A nanobody against a Nocardioides anti-sigma factor

The starting design is a nanobody of 113 residues that sits against helices of an anti-sigma factor from Nocardioides, touching them with all three CDR loops and part of its framework. All structures and binding outcomes here come from computer prediction, not from experiment.

Target, possibly one domain of the protein: MTTLDDRSPAATTTAQVRMSVPADSAFVYVLRSTAASMAARLDFTLDDIEDLRIAVGEAAALLVASATPGADLECTFAVTPGEVNVTLSTPSDVPLAVVTDSFAWQVLTTLTTSCTSTHDAGFAVVNLQVNSILPPEPQGTVA

Starting nanobody: DVQLQASGGGSVQAGGSLRLSCVASQNVFGGRIPGWYRQVPGSQRERVALIVKGKPFYAGSVEGRFTISRDNAKNSIYLQMNNLKPEDSAVYYCRADYGGIYWGQGTQVTVSS

Computed backbone of the complex, before any changes:
């Protein structure tokens, strides 16, 4: 039993919200609304909040278009000071539709700080990152 | 209640031009991604042109031929379509994403050889 250990807690504390909705266009608004709510808890400008909300909707729509019939769309919002990361994934037998629609990807890259897409192990995955343009909040780190 | 009214469609010969207009009942085109979409029967609606954070973006099939513009004073967006091809024949829809998603009723564009 090794209870005497000099490992400090890692400085990797993030708040996360995880949710699942049907992979259906009728439910995309839930993801958009949640994204806006997460960003509103940070020192994001109204423009940053709108950019994130729209980007999440665009990414969700792409995944819905490629999802296996009857699948769910999994979404994780991860928050650190000045930054929101959103991961969306759904079961898919085909490459993510974003590869065939450069327009949607241009919208995503314009609205976000970074975005990536992958297709791995039967899942299509999109990762989005939006950083606030405001200075980091004075409280800095989450313990 | 927000309403978008699209107009300016019609029939032209290949190589011709049309200008589409969309007027909103409220200021919803001041948002981040107003734009034009089109749909051919039996296909999904596709993006044609968007204004994203003030910058215009175009589908590759129309780049260099189509121009999107916005007049916030008139709550309007426009699509100037030049050098039209039969492949451009579709119903064209305007869309706004600002406090909600709003669509126009569509205007038919038909381009003959």
């Amino acid at each position: 039993m090794t209870t005497l250990d000099d490992r400090s807690p890692a400085a990797t504390t993030t708040a996360q919200v995880r949710m699942s909705v049907p992979a259906d266009s009728a439910f995309v608004y839930v993801l958009r609304s949640t994204a806006a709510s997460m960003a509103a808890r940070l020192d994001f400008t109204l423009d940053d909040i709108e950019d994130l909300r729209i980007a999440v909707g665009e990414a969700a729509a792409l995944l819905v278009a490629s999802a296996t019939p009857g699948a769910d769309l999994e979404c994780t919002f991860a928050v650190t000071p000045g930054e929101v990361n959103v991961t969306l994934s759904t079961p898919s037998d085909v490459p993510l539709a974003v590869v065939t629609d450069s327009f949607a990807w241009q919208v995503l890259t314009t609205l976000t700080t970074s975005c990536t897409s992958t297709h791995d192990a039967g899942f299509a995955v999109v990762n989005l990152q939006v950083n606030s343009i405001l200075p980091p909040e004075p409280q800095g780190t989450v313990a | 209640d927000v309403q978008l009214q699209a107009s300016g469609g019609g029939s032209v010969q290949a190589g011709g031009s049309l200008r589409l207009s969309c007027v909103a009942s409220q200021n919803v085109f001041g948002g981040r991604i107003p734009g034009w979409y089109r749909q051919v029967p039996g296909s999904q609606r596709e993006r044609v042109a968007l204004i994203v954070k003030g910058k215009p973006f175009y589908a590759g099939s129309v780049e260099g031929r189509f121009t999107i513009s916005r007049d916030n004073a008139k709550n309007s967006i426009y699509l100037q379509m030049n050098n039209l091809k039969p492949e451009d024949s579709a119903v064209y829809y305007c869309r706004a994403d600002y406090g909600g998603i709003y669509w126009g009723q569509g205007t038919q564009v038909t381009v003959s050889s």

Numbering runs sequentially along each chain, not by an antibody scheme. The binder's Arg32 in CDR1 and Lys53 in CDR2 form salt bridges in an acidic patch made of the target's Asp47, Glu50 and Asp51, and its Ile33 rests on target Ile54. The binder's Leu50, Val52 and Phe57, all in CDR2, cover a largely nonpolar surface running from target Phe103 to Leu111. Framework Arg47 pairs with target Glu58, and Asp97 in CDR3 with the target's Arg32 and Arg53. Each mutant carries one swap in the binder and is compared with the running best, initially this design.

The first mutant is G99D, in CDR3, where the glycine only grazes target Arg53. Predicted affinity is lower. The aspartate finds no stable partner, so the contacts do not explain the loss, though the loop may miss glycine's flexibility or dislike the added charge.

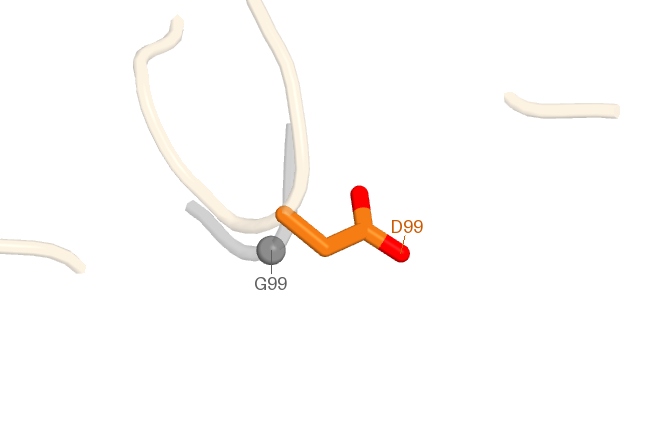
G99D in close-up, with no target residue near enough to draw; close-ups show the old side chain in gray, the new one in orange and target residues in blue. Only one of the repeated predictions is pictured each time, with dashes for its possible hydrogen bonds; the discussion ignores those that don't recur across predictions.

V52R replaces the CDR2 valine that lies against the target's Val107, Thr110 and Leu111. The swap is predicted to be strongly deleterious. The mutant cannot be placed on the target with confidence, probably because a long, charged side chain fits poorly where a compact, nonpolar one sat.

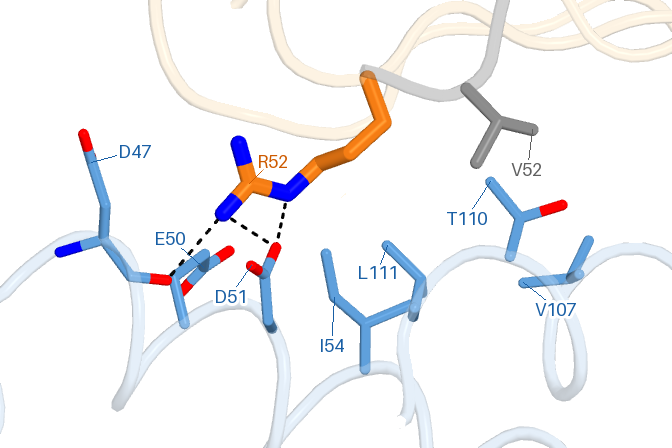
V52R with target residues including Asp51, Val107, Thr110 and Leu111.

F57L changes the CDR2 phenylalanine that contacts the target's Phe103, Gln106 and Thr110. Predicted affinity is higher, and this mutant becomes the running best. Leucine keeps Phe103 and Gln106 and reaches Val107, while the binder's Lys55 takes over Thr110. A smaller, branched side chain seems to settle against this helix better than a flat ring.

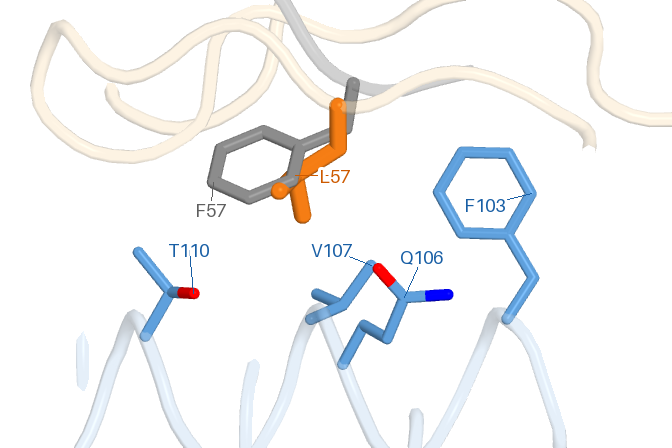
F57L with the target's Phe103, Gln106, Val107 and Thr110.

In L50Y, tyrosine replaces the CDR2 leucine resting on target Phe103. Predicted affinity falls. The ring keeps that contact and adds target Val107, but the binder's Lys55 leaves target Thr110 and its Tyr98 leaves target Glu50. The extra bulk may shift the binder, so touching more at one position need not help overall.

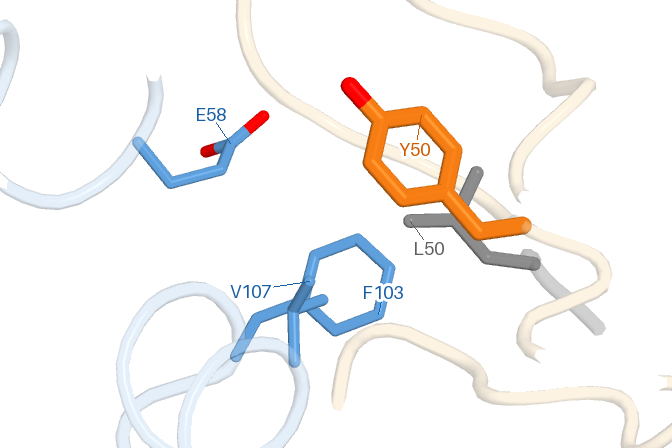
L50Y with the target's Glu58, Phe103 and Val107.

K53M alters a lysine that, in the running best, forms a salt bridge with target Asp51, lies along target Leu111 and hydrogen-bonds to that leucine's backbone. Predicted affinity is much lower. Methionine retains only the nonpolar contact with Leu111, and several contacts elsewhere lapse. Since it resembles lysine in shape, the missing charged tip is the likely cause.

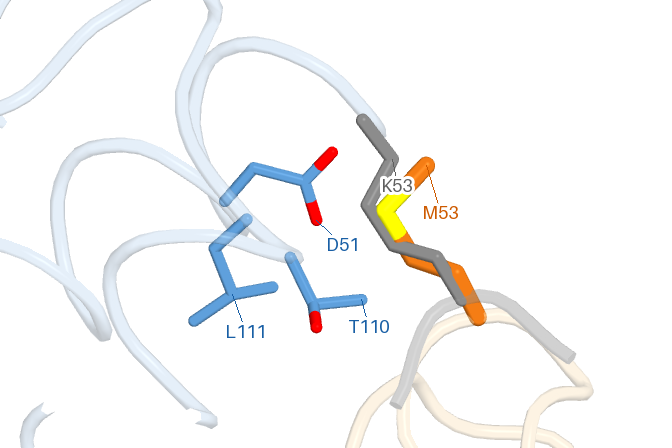
K53M with the target's Asp51, Thr110 and Leu111.

K53Y puts tyrosine in place of the same lysine, the partner of target Asp51 and Leu111. This is predicted to be deleterious. Tyrosine hydrogen-bonds to Asp51 and contacts the target's Thr110 and Leu111. The penalty is smaller than with methionine, suggesting that a neutral hydrogen bond partly substitutes for the salt bridge.

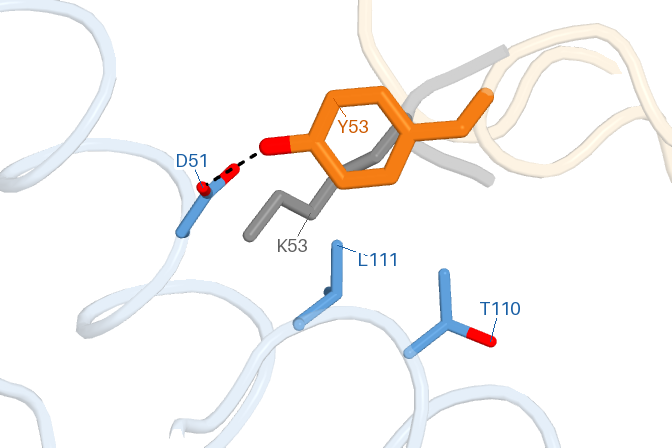
K53Y with the target's Asp51, Thr110 and Leu111.

G99H returns to the CDR3 glycine, which now brushes the target's Glu50 and Arg53. Predicted affinity is about the same, and the swap is not kept. Histidine makes no lasting contact. Its tolerance suggests that the aspartate's trouble lay in something particular to it, perhaps charge, more than in the loss of glycine.

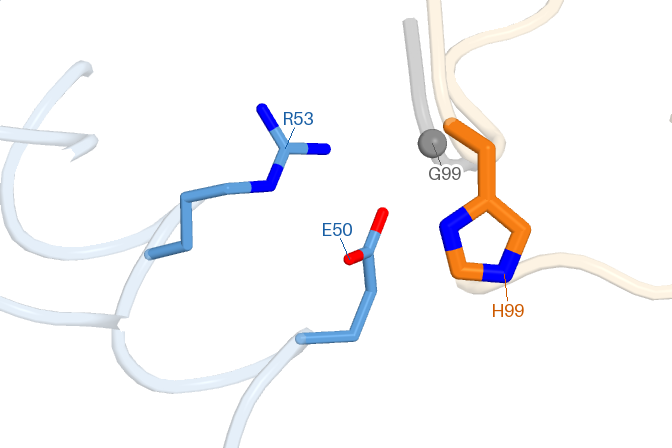
G99H with the target's Glu50 and Arg53.

V52G removes the side chain that meets the target's Val107, Thr110 and Leu111. Predicted affinity drops sharply. As with arginine, no reliable bound arrangement emerges. Both a much larger and a much smaller residue do badly, which suggests that valine's snug nonpolar fit anchors the loop.

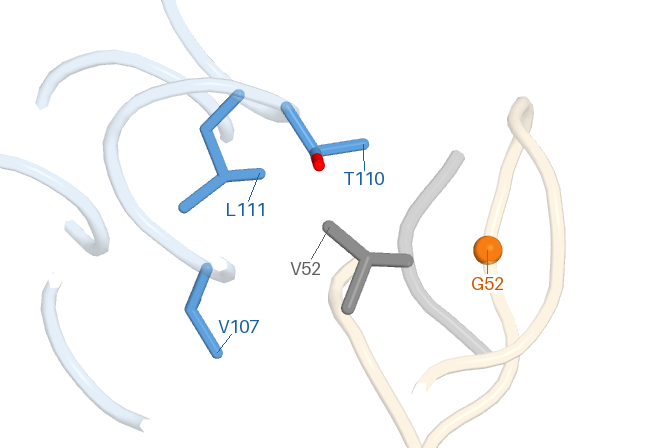
V52G laid onto the earlier design's pose, with the target's Val107, Thr110 and Leu111.

Y98E exchanges the CDR3 tyrosine lying against target Glu50 for a glutamate. The swap is predicted to be beneficial, and it joins F57L in the running best. The glutamate has no consistent partner, and the binder's Asp97 loses both salt bridges and its contact with target Ile54. These changes do not account for the gain.

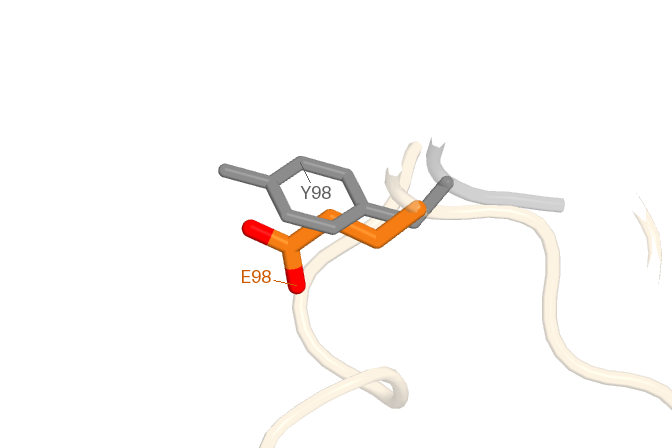
Y98E with the old binder laid onto the new pose and no target residue near enough to draw.

L50Y is now tried in this background, again replacing the leucine on target Phe103. Predicted affinity is far lower. Tyrosine once more adds target Val107, while the binder's Lys55 and Ala59 lose their contacts. Binder Asp97 regains a salt bridge with target Arg32, but binder Arg95 also comes near that positive charge. Two losses in two backgrounds suggest that the ring is too large here.

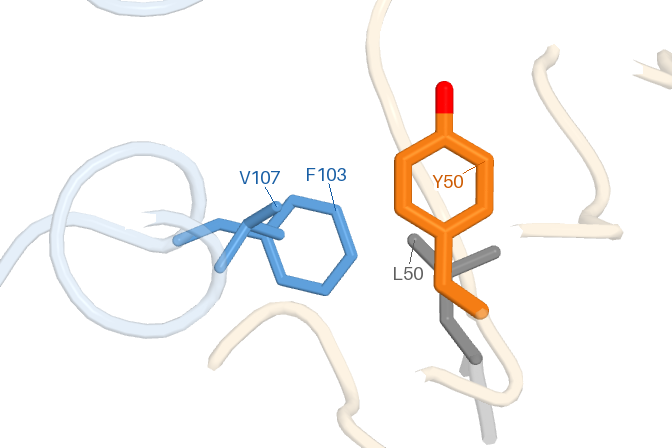
L50Y with the target's Phe103 and Val107.

G54S changes a CDR2 glycine that has no regular contact with the target. It is predicted to be neutral and is not carried forward. Serine also stays clear of the target, so there seems little to gain, although the neighbouring Lys53 lies less closely against target Asp51.

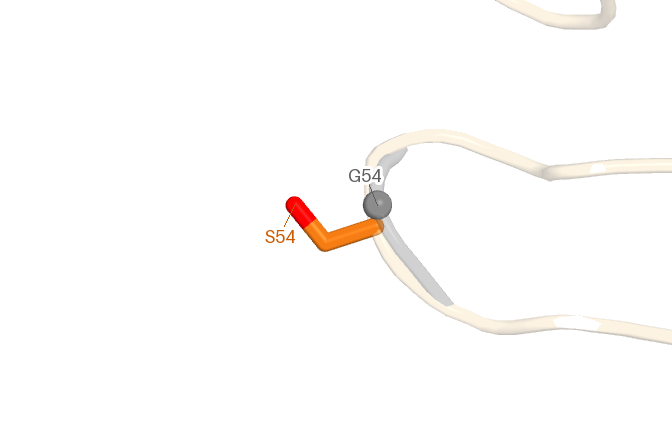
G54S, with no target residue near enough to draw.

L57F restores phenylalanine where leucine touches the target's Phe103, Gln106 and Val107. Predicted affinity is much lower. The ring trades Val107 for Thr110, and the binder's Lys55 loses Thr110. This mirrors the earlier swap and supports the inference that leucine fits better.

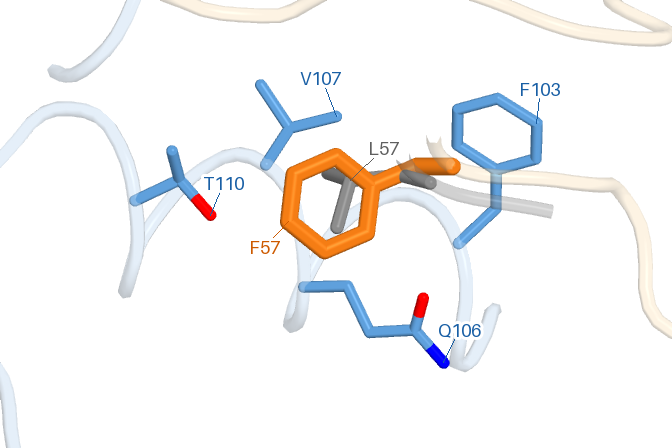
L57F with the target's Phe103, Gln106, Val107 and Thr110.

Y58N replaces a CDR2 tyrosine that only skims the target's Phe103 and Gln106. Predicted affinity is essentially unchanged, and the running best stands. Asparagine skims the same pair, so the ring probably contributes little.

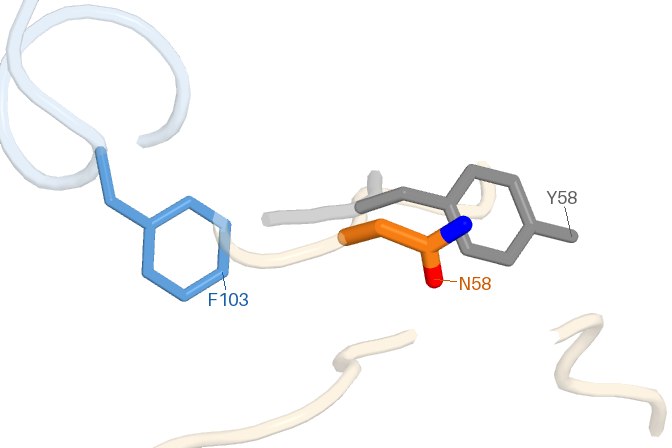
Y58N with the target's Phe103.

R32Y alters the binder's CDR1 arginine, which forms salt bridges with the target's Asp47 and Asp51 and lies against its Glu50 and Ile54. The swap is predicted to be strongly deleterious. Tyrosine keeps Glu50 and Ile54 but loses both bridges. As at binder position 53, the acidic patch appears to need a positive charge, for which bulk is a poor substitute.

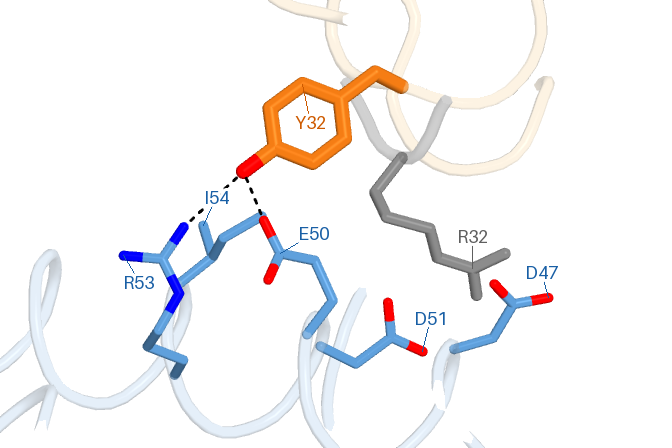
R32Y with the target's Asp47, Glu50, Asp51, Arg53 and Ile54.

F29L changes a CDR1 phenylalanine with no persistent target contact. Predicted affinity rises, and the swap enters the running best. Leucine makes no steady contact either. Elsewhere, binder Arg47 reaches target Ala104 and binder Asp97 pairs with target Arg32, although binder Glu98 nears the like-charged target Glu50 and binder Lys55 leaves target Thr110. The benefit is presumably indirect, perhaps through loop shape.

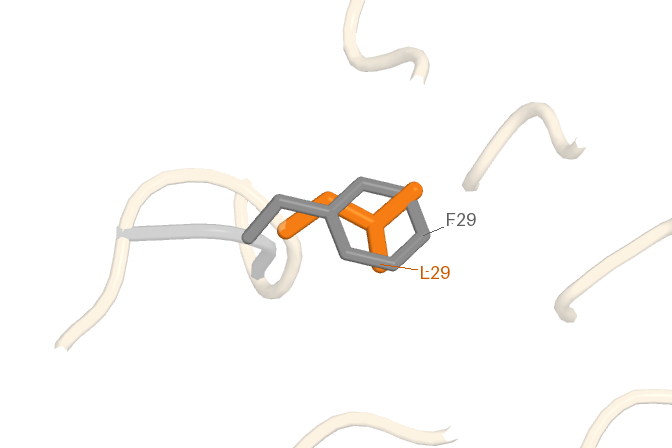
F29L with the old binder laid onto the new pose and no target residue near enough to draw.

D97W replaces the CDR3 aspartate that now bridges the target's Arg32 and Arg53 and touches its Ile54. Predicted affinity is far lower. Tryptophan offers only a hydrogen bond to target Glu50, and the binder's Ile101 loses target Arg32. Lost charge pairing and added bulk may both matter, since Y98E was favored even as those bridges lapsed.

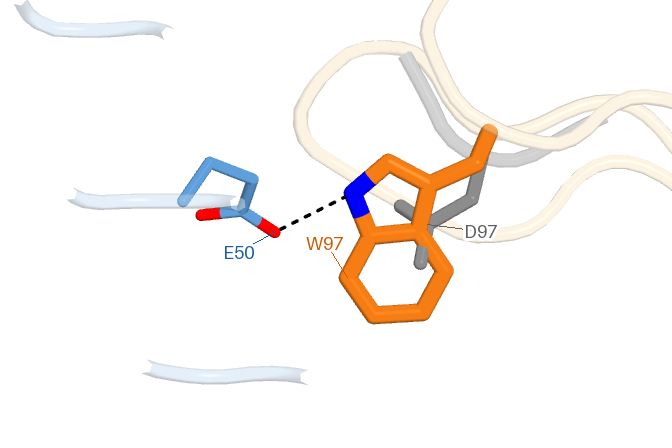
D97W with the old binder laid onto the new pose, and the target's Glu50.

The best design overall is F29L/F57L/Y98E, with a confidently modelled interface and much higher predicted affinity than the start.

Final nanobody: DVQLQASGGGSVQAGGSLRLSCVASQNVLGGRIPGWYRQVPGSQRERVALIVKGKPLYAGSVEGRFTISRDNAKNSIYLQMNNLKPEDSAVYYCRADEGGIYWGQGTQVTVSS

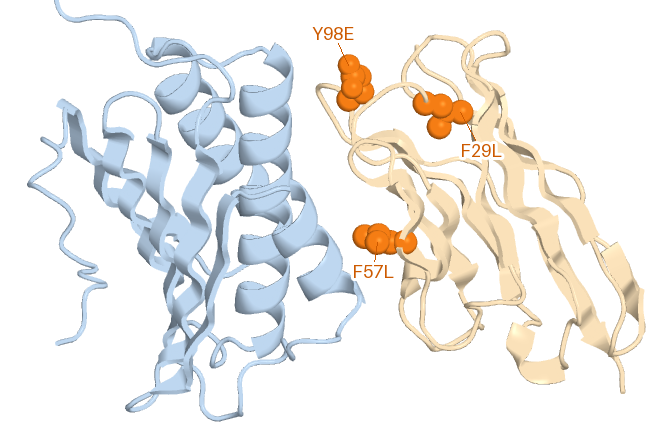
The final complex, with the target pale blue, the binder pale orange and side chains that differ from the start as orange spheres.

For this target, the predictions favor positive side chains at binder positions 32 and 53, facing the target's Asp47 and Asp51, and aspartate over tryptophan at binder position 97, facing its two arginines. Along the target's Phe103 to Leu111 surface they favor modest aliphatic residues, namely the binder's Leu50, Val52 and Leu57. The binder's Arg47 and Ile33 also make contact but were never varied. Its Leu29 and Glu98 are favored for unclear reasons, while positions 54 and 58 each tolerate the one swap tried. The predictions argue against rings at binder positions 50 and 57, arginine or glycine at 52, aspartate at 99, and removing either positive charge from the acidic patch.